Client: My target is a bacterial adenine-specific DNA methyltransferase: MKIYRGVLTGYNEAFIIDTETRNRILANCRTEEERKRTEEIIKPVLRGRDIEKWRYNWAGLWLIKIESGWTNKNRGKVKPEEFFKKMFPSIYQHLISFANKEIEDRRKGLLNRDDQGDYWWELRDCDYYPEFEKEKIVWQHVSGRYPFAYVSKGIYLNNALFMITHNRGNTMELKLILAILNSKLGDYLLMTFSRLSTIGKYAYGAKDAIEKIPIHPITPQNQHIVKKIESLVSQILSLTQSSDYETNQQKQAKVKALERQIDHLVYKLYNLTEEEIKIIEGEI

My starting design is an 85-residue minibinder: MSEKLEKKLEKLFKNLIKAVKKVSPKLQKIIVEIISLLMNVLETKSKAEYNDFLEEVESFGKYDVKELSKEDQKKFNKLVKKILS

Predicted starting complex, target first:
């Protein structure tokens, strides 16, 4: 299980924009070719506070994502900034408007920030940008109880967030991991393994704790349990992503019933005794 | 990062943990994100992470603070002032 972190821009005000700013940038594109290139590099982005159990609430925020190495790969003999201005003139006008803005004495400006790619318009070097294009489990570094969301492919994450992605399209394994992490067993293990368990049981220090959780392998012998868990997770995801979920008490009650079924299947998957289950559920 | 700054941030971390228990659910979400960013700084000891943390704290007022109660806005503004001092 490989854990990836969200994007560190080094200058969020310039690179993380609202929908109004995105629409202005696109409207200022001079050609359809520029507009299409620009759309491709402006990706939806989530903050830590946008994450809930099972789901996320996107706040209309976008990341300008020009990867480290892109300019040099594509410019040939053209000078780097000339190439960037030619390919993305509207993005250039947006970003350069921050060049002379001072940010606190203890921070460097856009052009001189430490975490840039080959050039100031590029994000820092990162060998896992393709992972954001996958379906993923997402959580905050420090979070409340039951903090794991399922996030659609193509949605990026800010620096407060971590993700687990599927291997070779294996979304069944990903949904199993999500079910375990959001289960009563997962909660118990995270509280037990977390260095931050003393925060009055409000929050996990989830990254190190997750790495210690033994994820049960999928085998021919347990495949029927795993498929059932995946089906229950898929039903929960469908319900929690619906537009009326927050005000629909029937859907909320259904999700709670599905969660109880998942808890029992997880207990069976790990072959837990009645005594162990009572301990996990706080009955003894 | 200097040892003096690290100790300041460790104290801030402890204070944020105490504060998160005493505030509304909306403000809790903001404080938890601040704690998550601060934990990245404390683990990496990176100046870039520290600058990102400060920028994020400054930006929270631009989007979410106006939706908080007056009491929570006051608590948040006091917290921000302490962090940036």
């Amino acid at each position: 299980m490989k854990i990836y972190r969200g994007v560190l821009t080094g200058y969020n005000e310039a690179f993380i924009i609202d929908t109004e700013t995105r629409n202005r940038i696109l409207a200022n594109c001079r050609t359809e070719e520029e507009r299409k290139r620009t759309e491709e590099i402006i990706k939806p982005v989530l903050r830590g506070r946008d994450i809930e159990k099972w789901r996320y609430n996107w706040a209309g925020l976008w990341l300008i994502k020009i990867e480290s190495g892109w300019t040099n790969k594509n410019r040939g003999k053209v000078k780097p900034e000339e190439f960037f201005k030619k390919m993305f003139p509207s993005i250039y006008q947006h970003l350069i408007s921050f060049a002379n803005k001072e940010i606190e004495d203890r921070r460097k400006g856009l052009l001189n920030r430490d975490d840039q790619g080959d050039y100031w318009w590029e994000l820092r070097d990162c060998d896992y940008y393709p992972e954001f294009e996958k379906e993923k489990i997402v959580w905050q570094h420090v979070s409340g109880r039951y903090p794991f969301a399922y996030v659609s492919k193509g949605i990026y994450l800010n620096n407060a967030l971590f993700m687990i992605t599927h291997n070779r399209g294996n979304t069944m394994e990903l949904k199993l991991i999500l079910a375990i992490l959001n289960s009563k067993l997962g909660d118990y293990l995270l509280m037990t393994f977390s260095r931050l368990s003393t925060i009055g049981k409000y929050a996990y220090g989830a990254k190190d704790a997750i790495e210690k959780i033994p994820i049960h392998p999928i085998t021919p012998q347990n495949q029927h349990i795993v498929k059932k868990i995946e089906s229950l997770v898929s039903q929960i995801l469908s319900l929690t992503q619906s537009s009326d979920y927050e005000t629909n008490q029937q859907k909320q009650a259904k999700v709670k019933a599905l969660e109880r079924q998942i808890d029992h299947l997880v207990y069976k998957l790990y072959n837990l005794t009645e005594e162990e289950i009572k301990i996990i559920e706080g009955e003894i | 990062m200097s040892e003096k700054l690290e100790k300041k941030l460790e104290k801030l971390f402890k204070n944020l943990i105490k504060a998160v228990k005493k505030v509304s659910p909306k403000l809790q979400k903001i404080i938890v994100e601040i704690i998550s960013l601060l934990m990245n700084v404390l683990e990496t000891k990176s100046k870039a992470e520290y600058n990102d943390f400060l920028e994020e704290v400054e930006s929270f007022g631009k989007y979410d603070v106006k939706e908080l109660s007056k009491e929570d806005q006051k608590k948040f503004n006091k917290l921000v002032k302490k962090i940036l001092s």

Where does it sit?

Consultant: The binder's helix 2 lies against target Arg47 to Arg49, His141, Val142 and Asn158 to Ala160. Helix 1 meets target Leu196 and Ile199, while helix 3 reaches target Arg5, Asn12 and Arg107. All structures and effects here are predictions and may not reflect real binding. Each variant is compared with the reference, the best design so far.

Client: Does the I35W variant bind more tightly than the starting design?

Consultant: No; predicted binding is far weaker. Binder Ile35, in helix 2, rests against target Val142, and with tryptophan the binder has no reliable placement. The large ring probably doesn't fit.

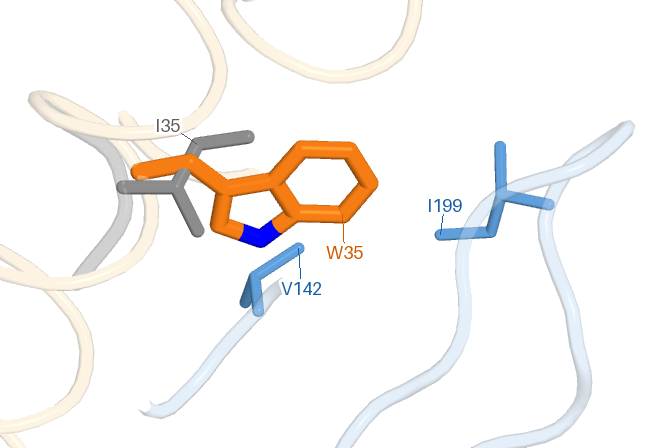
I35W near target Val142 and Ile199, with the old side chain gray, the new one orange and target residues blue. Dashes in these pictures mark polar contacts in a single prediction; the text counts only contacts that most of the models share.

Client: Gain, loss or no change from Q28A?

Consultant: A large predicted loss. Binder Gln28, in helix 2, lies against target Tyr202. Alanine may be too short to replace it, though the variant's position is too uncertain to tell.

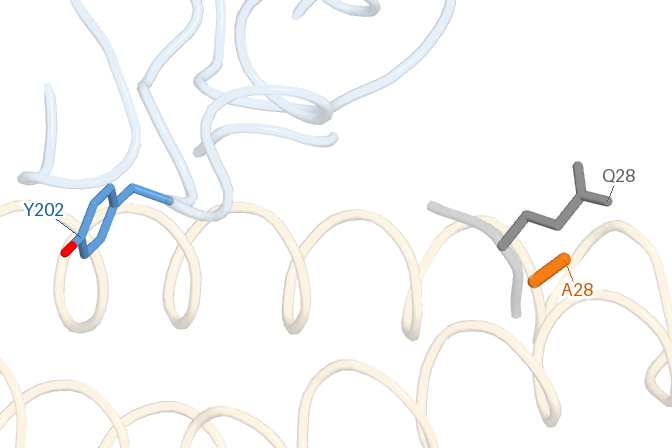
Q28A beside target Tyr202.

Client: How does Y50Q alter the interaction?

Consultant: The modelled interaction is greatly diminished, with no dependable docking. Binder Tyr50, in helix 3, only grazes target Arg106, so its contacts don't explain this. Perhaps the ring supports the binder's own fold.

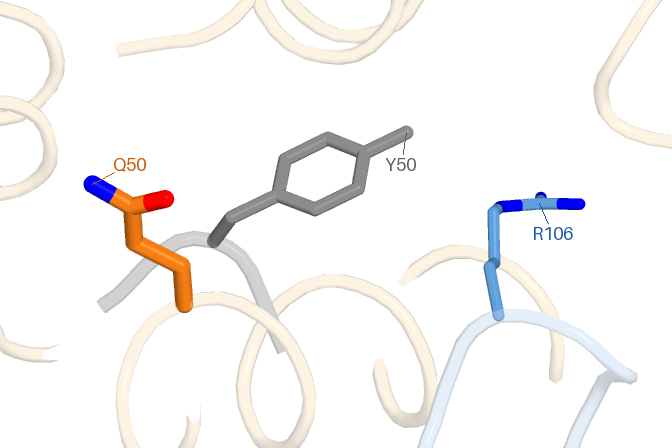
Y50Q laid onto the reference's pose, near target Arg106.

Client: Tell me if F13S compromises binding.

Consultant: No, predicted binding is about the same. Binder Phe13, in helix 1, touches target Leu196, while serine finds no lasting partner. A new contact between binder Lys21 and target Ile199 may compensate.

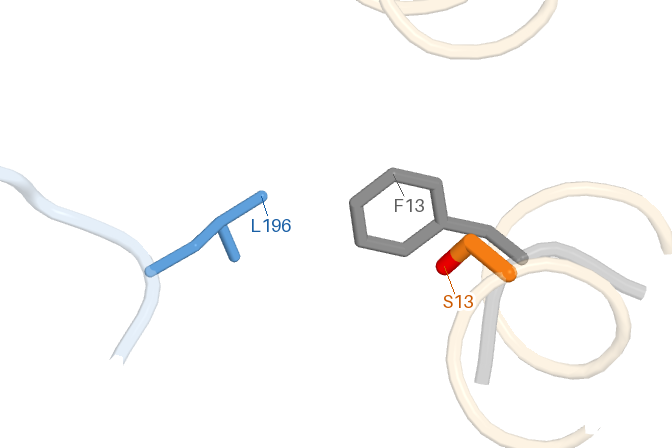
F13S beside target Leu196.

Client: Does S36A bind more tightly than the reference?

Consultant: No; expected binding is weaker. Binder Ser36, in helix 2, hydrogen-bonds to the backbone of target Val142. Alanine touches target Gln140 and Val142 but lacks the hydroxyl for that bond, the likely cost.

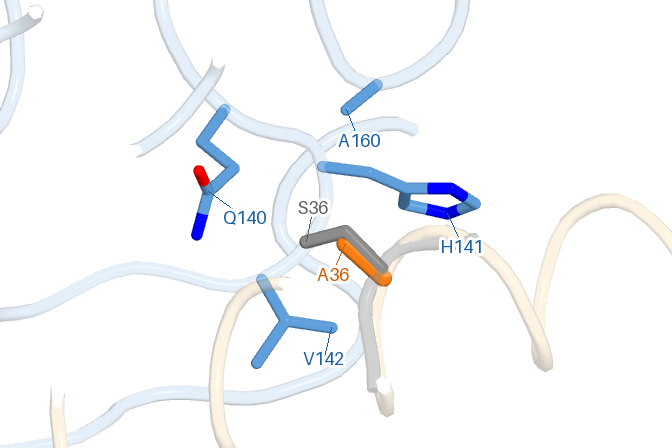
S36A among target Gln140, His141, Val142 and Ala160.

Client: Gain, loss or no change from N51E+D52Y?

Consultant: A large computed loss. In helix 3, binder Asn51 leans on target Arg107, whereas Glu51 sits near the similarly negative target Asp114. Binder Tyr52 keeps the aspartate's contacts with target Leu8 and Asn12. Repulsion or added bulk could be responsible.

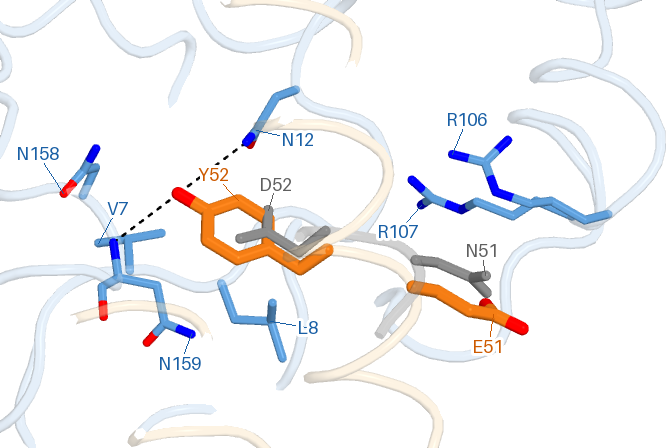
N51E+D52Y near target Leu8, Asn12, Arg107 and Asn159.

Client: What does E33N+D64R do to the interaction?

Consultant: It is predicted to diminish greatly, leaving no trustworthy placement. Binder Glu33, in helix 2, forms a salt bridge with target Arg49 and hydrogen-bonds to target Asn158 and the Gly48 and Arg49 backbone. Binder Asp64, in a loop, pairs with target Arg47 and Arg49. Trading these acids for an amide and a positive charge probably suits that basic patch poorly.

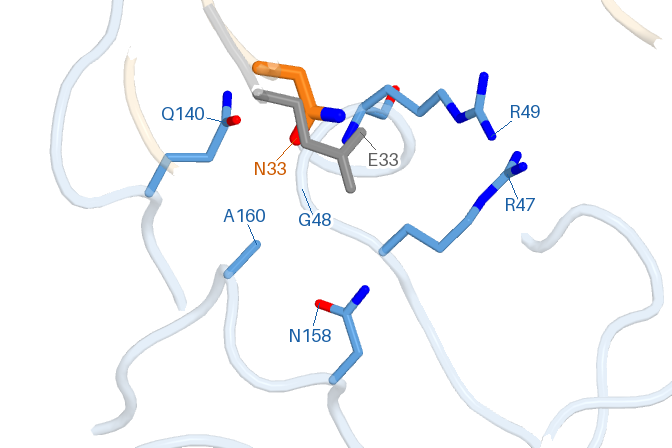
E33N near target Arg47, Gly48, Arg49 and Asn158.

Client: Tell me if E33K+E43I compromises binding.

Consultant: Yes, predicted binding is severely compromised, and no convincing complex emerges. Binder Lys33 would bring positive charge toward target Arg49, while binder Ile43, also in helix 2, cannot keep glutamate's hydrogen bond to target His141. Either could matter.

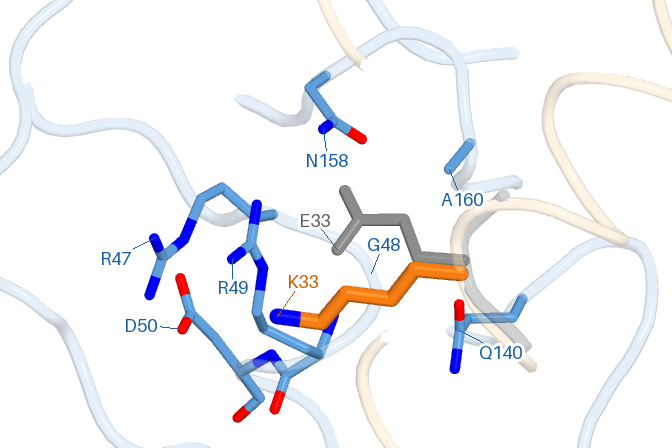
E33K laid onto the reference's pose, near target Arg47, Arg49 and Asn158.

Client: Does K21E bind more tightly?

Consultant: Yes, it is predicted to. Binder Lys21, in helix 1, only brushes target Ile199, whereas Glu21 settles against target Tyr202. That packing may help, although some polar contacts disappear, including binder Asp64's salt bridge with target Arg47. This variant replaces the starting design as the reference.

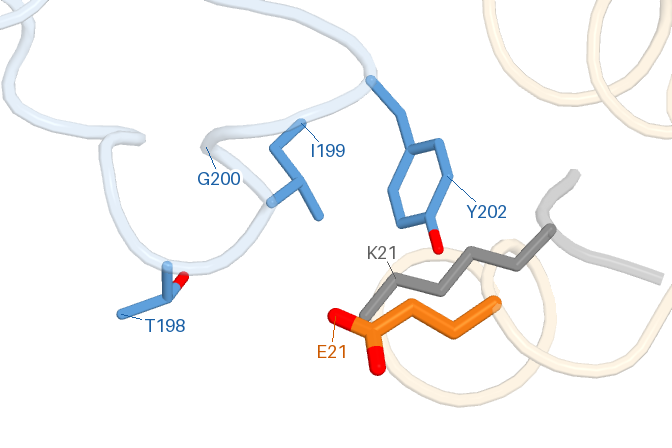
K21E near target Ile199 and Tyr202.

Client: Gain, loss or no change from S36A on this reference?

Consultant: A large predicted loss. Binder Ser36 here hydrogen-bonds to the backbone of target His141 and Val142, which alanine hardly reaches. The hydroxyl appears important in both backgrounds.

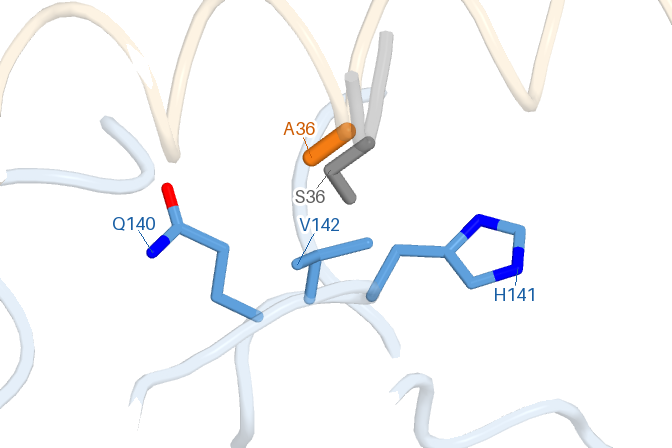
S36A beside target Gln140, His141 and Val142.

Client: How does V32F+N51D alter the interaction?

Consultant: The modelled interaction is enhanced. In helix 2, binder Phe32 keeps valine's contacts with target Val142, Ser143 and Ala203, reaches target Gly144, and hydrogen-bonds through its backbone to target Gln140. Binder Asp51 meets target Arg107, though near target Asp114. The ring may fill the site better, but this pair alone can't assign credit. Both changes join K21E in the reference.

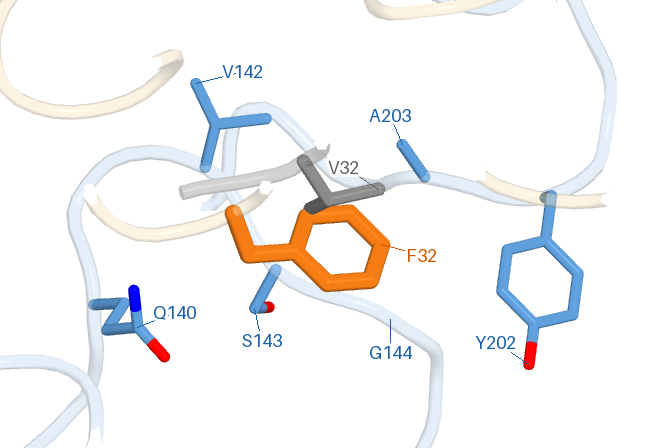
V32F among target Gln140, Val142, Ser143, Gly144 and Ala203.

Client: Tell me if E43P+E55K compromises binding.

Consultant: Yes, expected binding falls sharply, and the binder shifts. Binder Pro43 loses the hydrogen bond to target His141 and may distort helix 2. In helix 3, binder Lys55 loses glutamate's bonds to the backbone of target Asn12 and Glu13, touching only target Arg107.

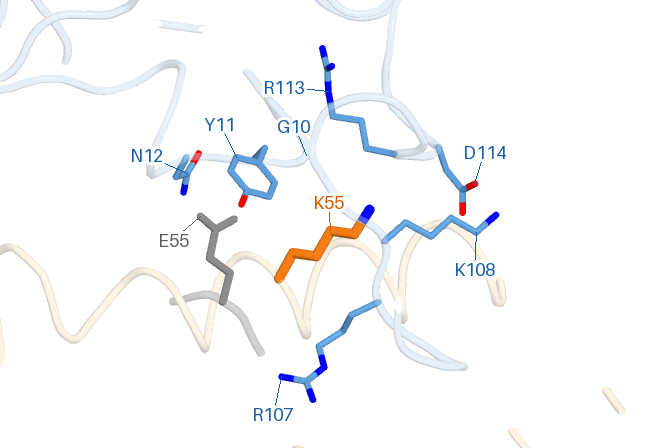
E55K near target Tyr11, Asn12 and Arg107.

Client: Does L37R+L84Q bind more tightly?

Consultant: No, predicted binding is essentially unchanged, so the reference stays. In helix 2, binder Arg37 loosens leucine's contact with target Asn159 and Ala160. In helix 4, binder Leu84 skims target Arg106, whereas Gln84 hydrogen-bonds to target Glu104. The effects may be small or may cancel.

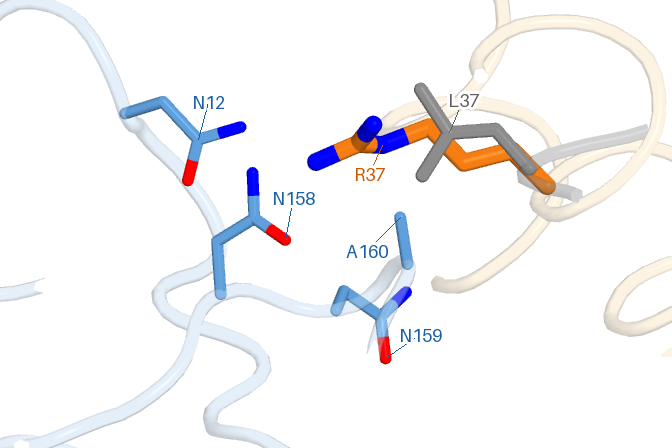
L37R near target Asn12, Asn158, Asn159 and Ala160.

Client: Gain, loss or no change from F32Q?

Consultant: A computed loss. Of the ring's partners, binder Gln32 keeps only target Ser143, and helix 1 loses contacts with target Val142 and Ile199. A flexible polar chain seems a poor substitute on this partly hydrophobic surface.

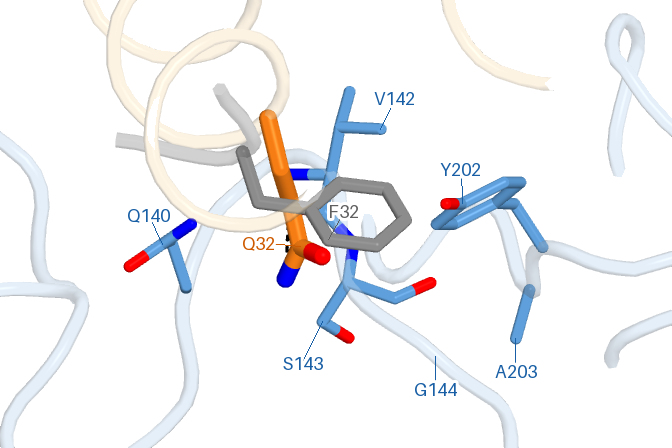
F32Q among target Val142, Ser143, Gly144 and Ala203.

Client: What does K14E+F32N do to the interaction?

Consultant: The predicted interaction is greatly diminished. Binder Asn32 retains only target Val142, and binder Glu14, in helix 1, gives up lysine's contact with target Ile199. Losing the ring probably contributes, but each change's share is unknown.

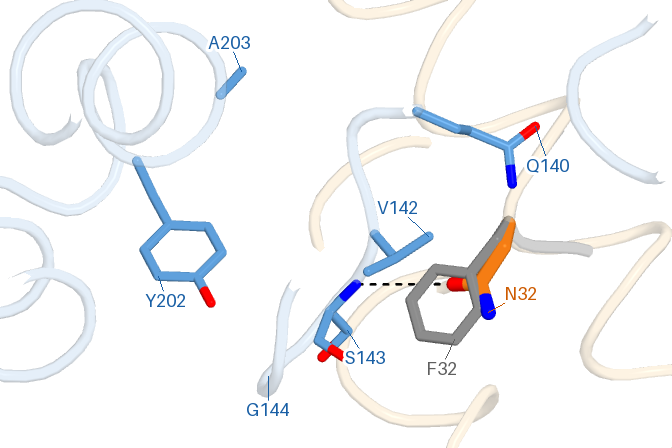
F32N among target Val142, Ser143, Gly144 and Ala203.

Client: Tell me if I17L compromises binding.

Consultant: No, modelled binding is intact but no better, so the reference stays. Binder Leu17, in helix 1, covers target Ile199 as isoleucine does, presumably because their size and hydrophobicity are similar.

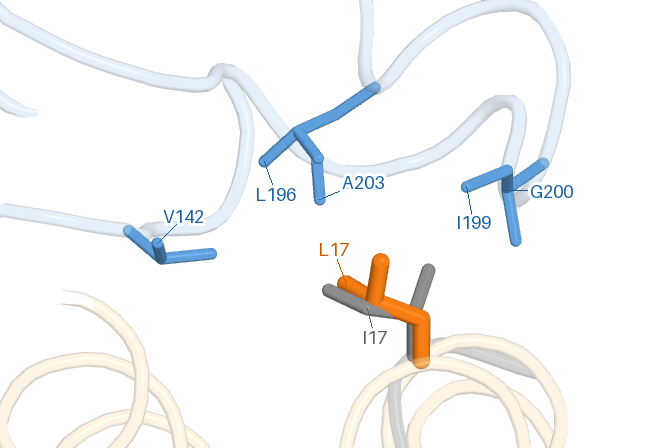
I17L near target Val142, Leu196 and Ile199.

Client: Does D51N bind more tightly?

Consultant: No, expected binding is essentially unchanged, and the reference keeps aspartate. Binder Asn51 still touches target Arg107, without the like charge beside target Asp114. This reversal points to V32F as the source of the gain from V32F+N51D.

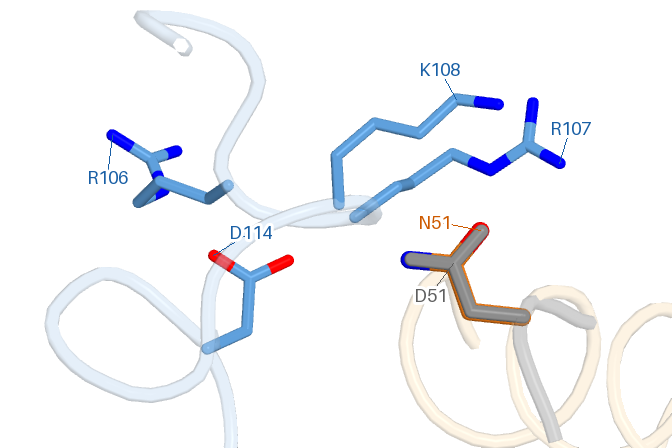
D51N near target Arg107 and Asp114.

Client: Which design is best overall?

Consultant: K21E+V32F+N51D, with a confidently modelled interface and far better predicted binding than the start: MSEKLEKKLEKLFKNLIKAVEKVSPKLQKIIFEIISLLMNVLETKSKAEYDDFLEEVESFGKYDVKELSKEDQKKFNKLVKKILS

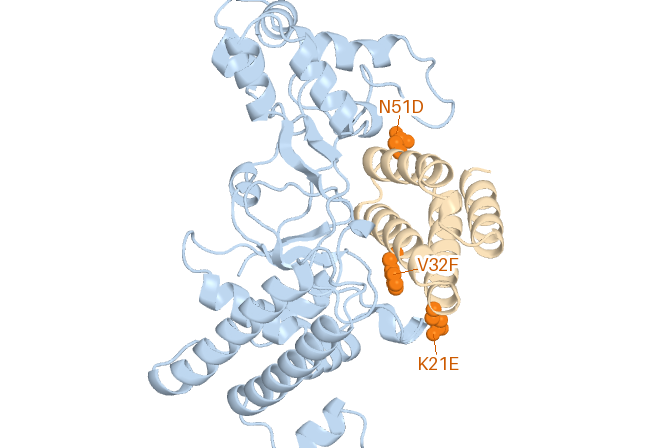
The final complex, with the target pale blue, the binder pale orange and the side chains changed by K21E+V32F+N51D as orange spheres.

Client: What does this target want from a binder?

Consultant: The predictions favor an interface centred on the binder's helix 2: aromatic Phe32 against target Val142 to Gly144 and Ala203, aliphatic Ile35 against target Val142, and Ser36 offering its hydroxyl to the target backbone. They also favor binder Glu21 beside target Tyr202, and keeping binder Gln28 and Tyr50, although neither makes a clear target contact in the final complex.

Evidence from paired changes is less certain, but supports acidic binder Glu33 facing target Arg49, Glu43 bonding to target His141, and Glu55 bonding to the target backbone at Asn12 and Glu13. Where tried, the binder tolerates serine at 13, leucine at 17 and either asparagine or aspartate at 51.

In the binder, the predictions argue against tryptophan at 35, alanine at 28 or 36, glutamine at 50 and polar amides at 32. More tentatively, they disfavor positive charge at 33, 55 or 64, proline or isoleucine at 43, and Glu51 together with Tyr52.